Designing a minibinder against phosphoglycerate mutase

The target is 2,3-bisphosphoglycerate-dependent phosphoglycerate mutase from Thermaceae. Its binding site combines a helical surface, including Trp161, Leu164, Leu180 and Phe181, with strands and loops running from Arg194 to Asp208.

Target sequence: MPADPVQIWWIRHGESDSNAGARTASAAAPVLTERGWQQARALLQAVDRAPDLVVTSPFIRTQQSAQPLLQRFPGVRKEEWPIQEFTELSFANRNHTSGLERLPLLEEYWSRLDPDYLDGEGAETFRNLMARVEETVGRMRRLEGFTLLFGHGLFMRALLWWLLAQPERIDGAAMRRYALFHEALWIPNAAIVRMQLVEGRLFWSSPDVSHLAQIPPAPVNDAEA

Starting binder, 81 residues: MKAIVIIVDEDKNLDEKLKEIIKKVKEELKEYPDYDVPPIEVEDLDSKILEKLLEALDLKEGDIVLIFDGDGELIKRIVIE

Predicted starting complex, target first:
């Protein structure tokens, strides 16, 4: 019998307090809301067999989102990868701001189209985001079996965009094209993007939210963080 | 030059059909031996979403977009001019 294709499921973390409009001290600080925990538990409806590996980012909200599955499958190997969310803005001068309060600064950031702009301490450049994406794809190509990766909205879309666009250079035009892709492809909290590695190619499907059907919709538009 | 492969599978059975679809895609791609092919699967292909995706991908003259259905049959070919 031929070996089954490598299965890689990307899961955006459940709703966080920052997604729900709460102020936050840093990019890493947001935690799941009660709705986010409901979403994380609903993943049990979609994941019906033990994964061989569960990967989270360094940010607590991905670790929380994985927790119901890790409790369901207590022997599963776990790793932490540098797949944390893109941190456009420094929080050094903006601690305890909400996503709505940061929107004008994010608009300014993205209007620069400068992949090497660094907003300050704790922020990262767009070029560094893409370097993390490229390294992550390299790790993914070495995976075997069935892996769940708990990630973040901007990072996941950057990875998908990089796979499709294959940009020759990470310049301002690339940033603008990523921004168009990001707008065109929304990934809801706790959505699953299923990938298969078949004959050296990574196939992926649109975000699946069918496991979330019984969870009431959020009253507030999701923020990326 | 690149070829963007889009598979429209309204039944969401792609996991079960993927090997057969890849075989049919590879048959079509024999006419384009120098193309690199990053496939994408979508449930539905609204024209506005397609336009944004194509703009985001920086497609150049000579690139192609191949659209297949969930049975692996080619239903549309777009050559970028």
């Amino acid at each position: 019998m031929p070996a089954d294709p490598v299965q890689i499921w990307w899961i955006r973390h459940g709703e966080s307090d920052s997604n729900a409009g709460a102020r936050t001290a840093s990019a890493a600080a947001p935690v799941l809301t009660e709705r986010g925990w409901q979403q994380a538990r609903a993943l049990l409806q979609a994941v019906d067999r033990a994964p061989d590996l569960v990967v989270t980012s360094p940010f607590i909200r991905t670790q929380q989102s994985a927790q119901p599955l890790l409790q369901r499958f207590p022997g599963v190997r776990k790793e932490e990868w540098p797949i944390q969310e893109f941190t456009e803005l420094s929080f050094a001068n903006r601690n305890h701001t909400s996503g709505l309060e940061r929107l004008p600064l994010l608009e300014e950031y993205w209007s620069r189209l400068d992949p090497d702009y660094l907003d300050g301490e704790g922020a990262e450049t767009f070029r560094n985001l893409m370097a993390r994406v490229e390294e992550t794809v390299g790790r993914m190509r070495r995976l075997e079996g069935f892996t769940l990766l708990f990630g973040h909205g901007l990072f996941m879309r950057a990875l998908l965009w990089w796979l499709l666009a294959q940009p020759e250079r990470i310049d301002g035009a690339a940033m603008r094209r990523y921004a168009l892709f990001h707008e065109a492809l929304w990934i809801p909290n706790a959505a699953i993007v299923r990938m298969q590695l078949v004959e050296g190619r990574l196939f992926w499907s649109s975000p699946d939210v069918s496991h979330l059907a019984q969870i009431p919709p959020a009253p507030v538009n999701d923020a990326e963080a | 030059m690149k070829a963007i492969v889009i598979i429209v599978d309204e039944d969401k059975n792609l996991d079960e059909k993927l090997k057969e679809i890849i075989k049919k895609v590879k048959e079509e791609l024999k006419e384009y031996p120098d193309y690199d092919v990053p496939p994408i699967e979508v449930e539905d292909l609204d024209s506005k979403i397609l336009e944004k995706l194509l703009e985001a991908l920086d497609l150049k003259e000579g690139d192609i977009v191949l659209i297949f259905d969930g049975d692996g049959e080619l239903i549309k070919r777009i050559v970028i001019e």

Nothing here is measured: all structures and binding effects are computational predictions. Each mutant is built on, and compared with, the best design so far, called the template. Substitutions are always in the binder, and the residues they contact are the target's.

1. Is it true that Ile22Leu with Ala56Ile weakens binding? Ile22 rests on Val198 and Phe203, while Ala56 lies against Leu180 and Phe181, its backbone hydrogen-bonded to Trp161. Yes, predicted binding is weaker. No reliable bound arrangement emerges, so crowding at position 56 is only a guess, and either substitution could be responsible.

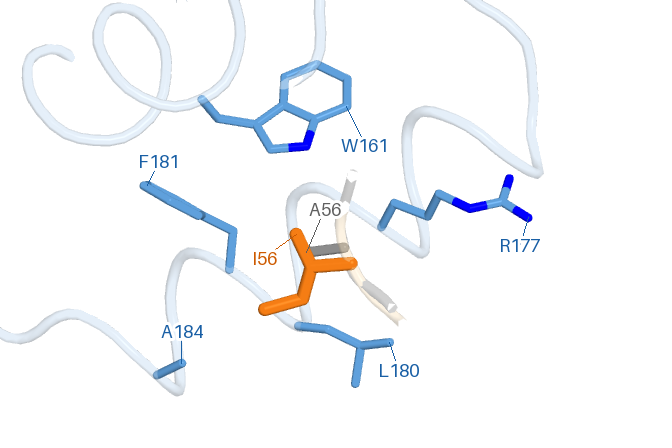
Ala56Ile near target Trp161, Leu180 and Phe181, with the old side chain gray, the new one orange and target residues blue. Dashes in these pictures mark polar contacts in a single prediction; the description keeps to bonds found in a majority of the models.

2. Is Asp36Glu tolerated, given that Asp36 only grazes Gln166? Yes, computed affinity is about the same, and the template stays. Glu36 brushes Gln166 and Arg201, apparently keeping the charge without gaining a firm partner.

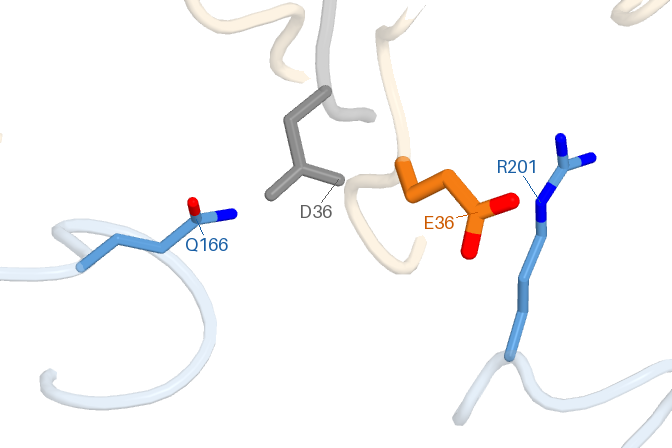
Asp36Glu beside target Gln166 and Arg201.

3. Does Leu14Phe, at a first-helix position with no lasting target contact, strengthen binding? Yes, stronger binding is predicted, and this mutant becomes the template. Phe14 settles against Phe203, Trp204 and Ser205; its larger ring probably reaches surface that leucine misses.

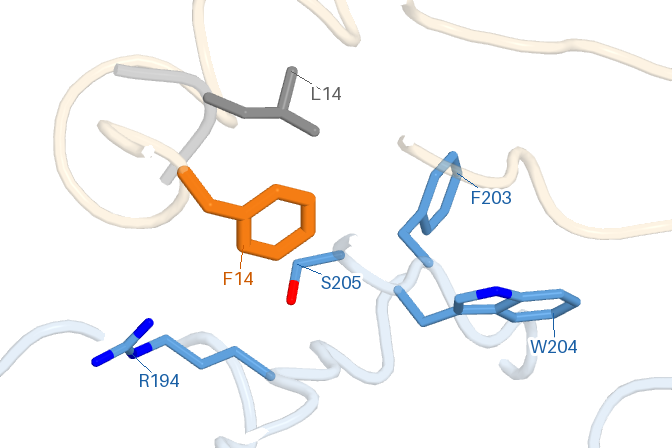
Leu14Phe with target Arg194, Phe203, Trp204 and Ser205.

4. What happens when Lys52Phe replaces a second-helix lysine that forms a salt bridge with Glu183? Modelled binding deteriorates sharply. Phe52 merely skims Leu180 and Ala184, so it seems to surrender a charge pair for very little burial.

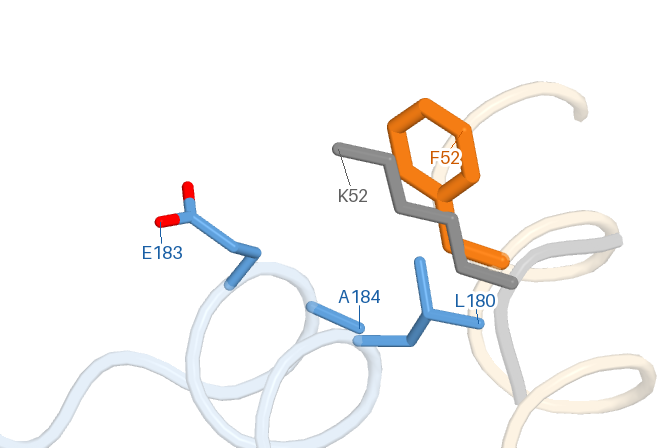
Lys52Phe near target Leu180, Glu183 and Ala184.

5. Does Asp36Asn bind more or less avidly, with Asp36 lightly touching Gln166 and Arg201? Less avidly, the prediction says. Asn36 has no stable contact, and binder Pro38 leaves Leu202. Since glutamate is tolerated, negative charge near Arg201 may matter.

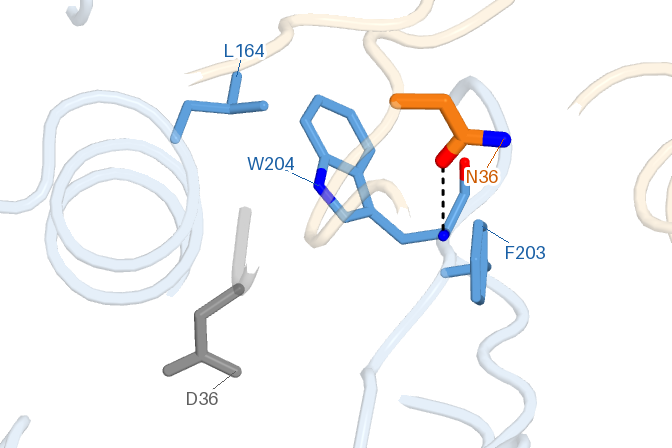
Asp36Asn, with the old binder overlaid on the new pose and target Leu164, Phe203 and Trp204 drawn.

6. Would you keep Val42Ala, which trims a strand residue in faint contact with Leu185 and Ser206? Drop it; predicted binding suffers. Ala42 still grazes Ser206, but binder Pro38 loses Leu163 and Leu202, and binder Glu41 loses a hydrogen bond to Ser206. Valine, which favors strands, may steady this segment.

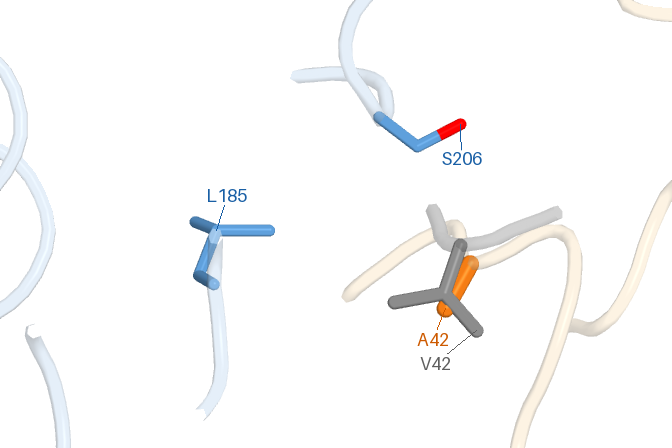
Val42Ala beside target Leu185 and Ser206.

7. Is it true that Leu18Pro, Pro38Asn and Glu41Met together bind more poorly? Leu18 touches Gln196; Pro38 touches Leu163, Leu202 and Trp204; and Glu41 pairs backbone to backbone with Trp204 and Ser206. No, computed binding improves, and the template takes all three. Pro18 reaches Gln196, Val198 and Phe203, Asn38 meets Leu164 and hydrogen-bonds to Gln166, and Met41 preserves the pairing. Binder Phe14 adds Met195 and Gln196. A closer-fitting first helix may outweigh the lost salt bridges of binder Lys52 and Glu55, but no substitution can be credited alone.

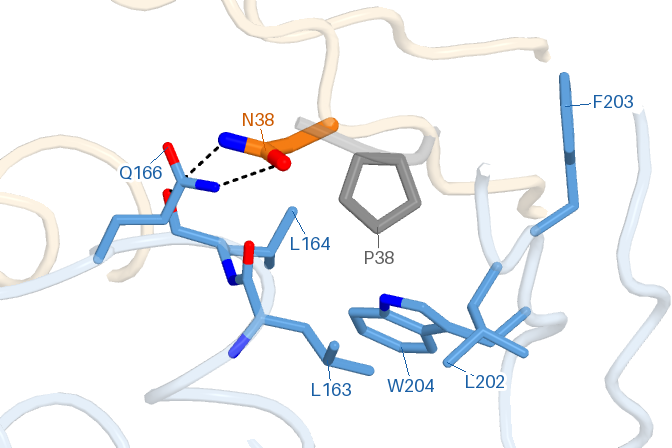
Pro38Asn among target Leu163, Leu164, Gln166, Leu202, Phe203 and Trp204.

8. Is Phe14Leu with Val42Asp tolerated? Phe14 spans Arg194 to Gln196 and Phe203 to Ser205, while Val42 grazes Ser206. No, predicted affinity falls. Asp42 hydrogen-bonds to Ser206, but Leu14 gives up Arg194, Trp204 and Ser205. Losing the ring probably hurts, as mutant 3 suggests, though Asp42 may contribute.

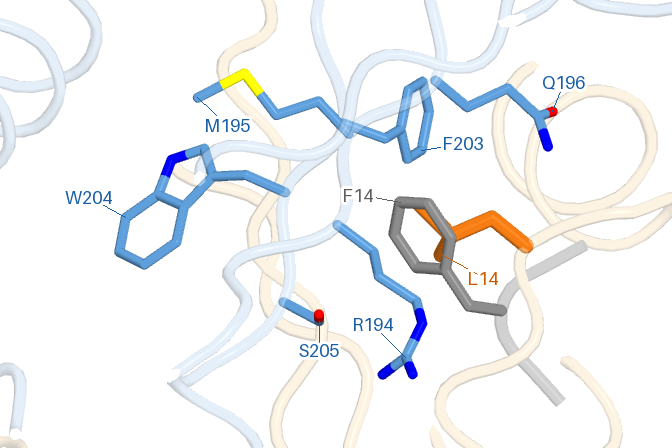
Phe14Leu with target Arg194 to Gln196 and Phe203 to Ser205.

9. Does Ile22Lys, replacing a side chain that leans on Phe203, bring stronger binding? No, modelled binding weakens greatly. Lys22 forms a salt bridge with Glu199 but sits near the positive Arg201, and both it and binder Ile7 lose Phe203. Repulsion and lost hydrophobic contact likely outweigh the new bridge.

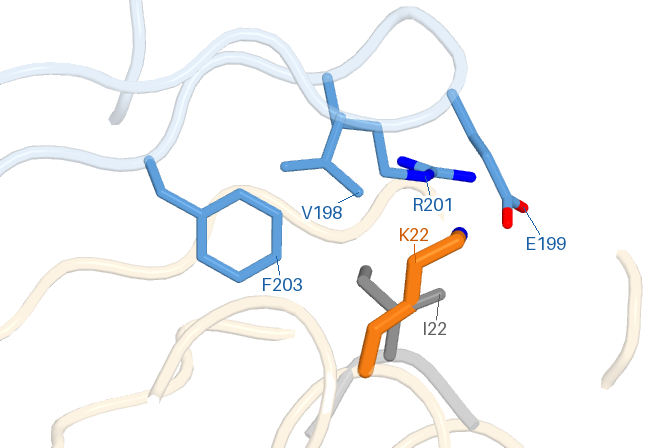
Ile22Lys near target Val198, Glu199, Arg201 and Phe203.

10. What happens with Val37Ile, where the valine lies against Arg201? Predicted binding stays about level, and the template is unchanged. Ile37 keeps the same partner, so its extra carbon seems to add little.

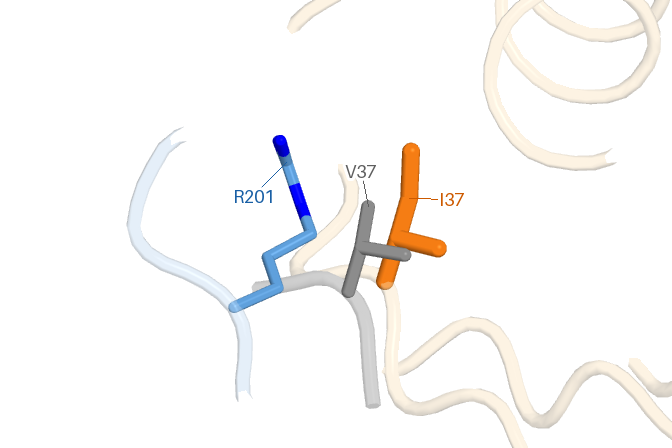
Val37Ile beside target Arg201.

11. Does Ala56Met bind more or less avidly than the alanine tucked against Trp161, Leu180 and Phe181? Less avidly, by computation. Met56 reaches Ala184, but the backbone hydrogen bond to Trp161 disappears and binder Leu53 leaves Phe181. The longer side chain probably props the helix away from the target.

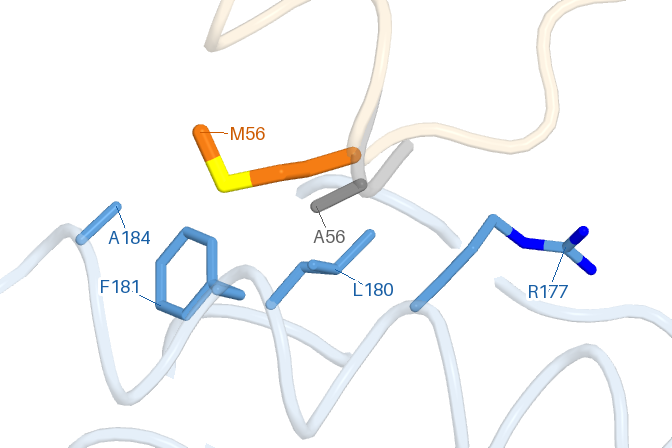
Ala56Met among target Arg177, Leu180, Phe181 and Ala184.

12. Would you keep Ala56Gln, at that same spot by Trp161, Leu180 and Phe181? Drop it; predicted binding suffers badly. The complex has no dependable geometry to inspect, but the isoleucine, methionine and glutamine mutants together suggest there is little spare room here.

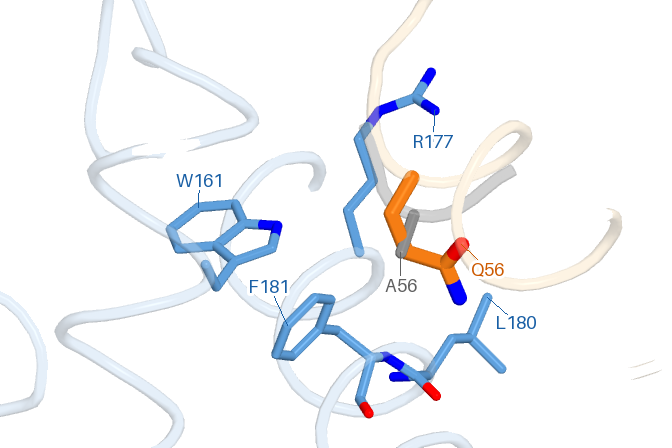
Ala56Gln near target Trp161, Arg177, Leu180 and Phe181.

13. Is it true that Pro18Trp, Lys19Tyr and Glu55Phe together weaken binding? Pro18 contacts Gln196, Val198 and Phe203, Lys19 brushes Val198, and Glu55 rests on Leu180. Yes, weaker binding is expected. Phe55 retains Leu180, but Trp18 and Tyr19 reach the target's N-terminal residues, and binder Phe14 loses Arg194, Met195 and Trp204. The added bulk may displace the first helix.

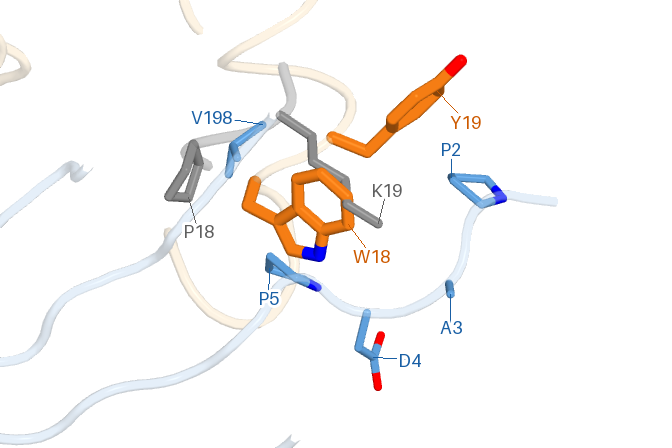
Pro18Trp and Lys19Tyr, with the old binder overlaid on the new pose, near target Pro2 to Pro5 and Val198.

14. Is Ile22Val with Ile40Glu tolerated, when Ile22 touches Phe203 and Ile40 touches Leu164 and Trp204? No, computed affinity drops. Val22 holds Phe203 and adds Val198, while Glu40 leaves Leu164 and forms a salt bridge with Arg201. Binder Phe14 again loses contacts. A charge probably suits the hydrophobic site at position 40 poorly, although Val22 may share the blame.

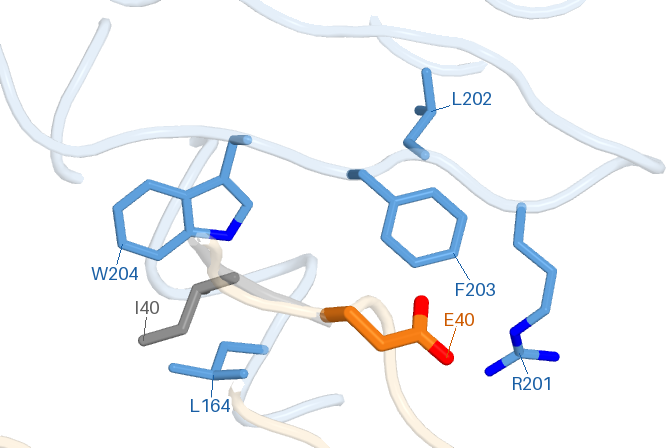
Ile40Glu near target Leu164, Arg201, Phe203 and Trp204.

15. Do Val42Gln, Glu43Leu and Leu57Phe together strengthen binding? Val42 and Glu43 skim Ser206, and Leu57 sits on Leu164 and Ala165. No, predicted binding weakens. Gln42 now pairs with the backbone of Trp204 and Ser206, Leu43 grazes Trp204, and Phe57 adds Phe181. The strand seems to slip out of its earlier register, with binder Asn38 losing Leu164.

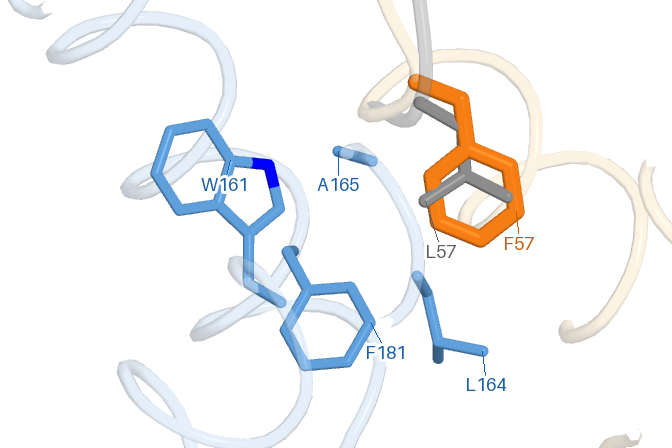
Leu57Phe among target Trp161, Leu164, Ala165 and Phe181.

16. What happens when Ile40Met replaces the strand residue lying against Leu164 and Trp204? Modelled binding improves, making this the template. Met40 has the same partners, and binder Asp36 and Asn38 lose hydrogen bonds to Gln166, so the contacts do not explain the gain. Flexible methionine may simply fit better.

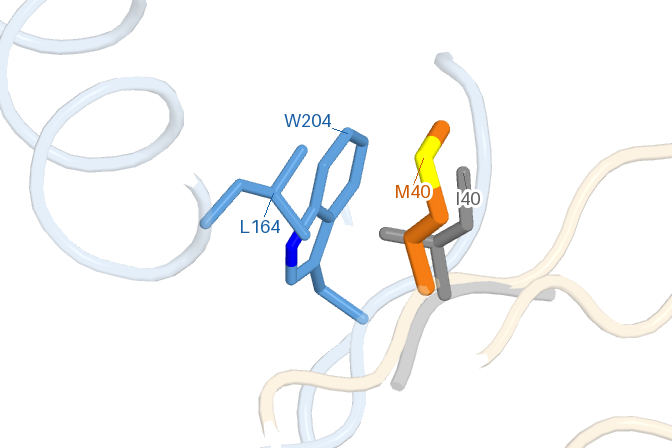
Ile40Met with target Leu164 and Trp204.

17. Does Ile22Leu with Val37Ile bind more or less avidly, with Ile22 on Phe203 and Val37 on Arg201? More avidly, in the prediction, and both are kept. Leu22 shifts to Glu199 and Arg201, Ile37 stays on Arg201, and binder Lys12 gains a hydrogen bond to the Ser206 backbone. Val37Ile alone was neutral on an earlier template, which hints at Leu22 or the combination.

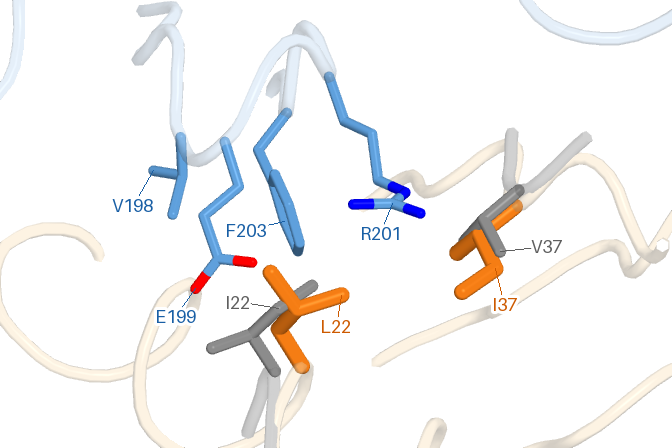
Ile22Leu and Val37Ile near target Val198, Glu199, Arg201 and Phe203.

Mutant 17 is the best overall, carrying Leu14Phe, Leu18Pro, Ile22Leu, Val37Ile, Pro38Asn, Ile40Met and Glu41Met. It is predicted to bind far better than the starting design, with a confidently modelled interface.

Final sequence: MKAIVIIVDEDKNFDEKPKEILKKVKEELKEYPDYDINPMMVEDLDSKILEKLLEALDLKEGDIVLIFDGDGELIKRIVIE

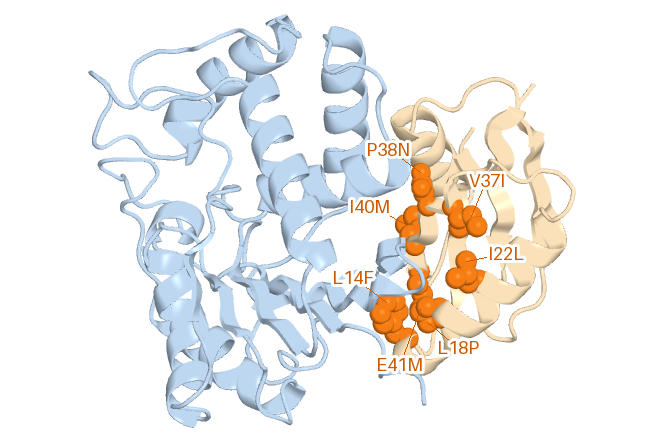
The whole final complex, with the target pale blue, the binder pale orange and side chains that differ from the start as orange spheres.

What does this target want from a binder? Along the target's strands, the predictions favor an aromatic ring at binder position 14 against Phe203 and Trp204, and an uncharged aliphatic side chain at 22. They favor a binder strand whose residue 41 pairs with the backbone of Trp204 and Ser206, with methionine at 40 against Leu164 and Trp204, valine at 42 and an acidic residue at 36. On the target's helices, they favor a small alanine at binder position 56 and lysine at 52 within reach of Glu183. Pro18, Asn38 and Met41 are supported only as a group.

The predictions disfavor enlarging position 56, lysine at 22 and phenylalanine at 52, and, less certainly, glutamate at 40 or bulky rings at 18 and 19. A new salt bridge or hydrogen bond does not appear to repay the loss of close hydrophobic contact here.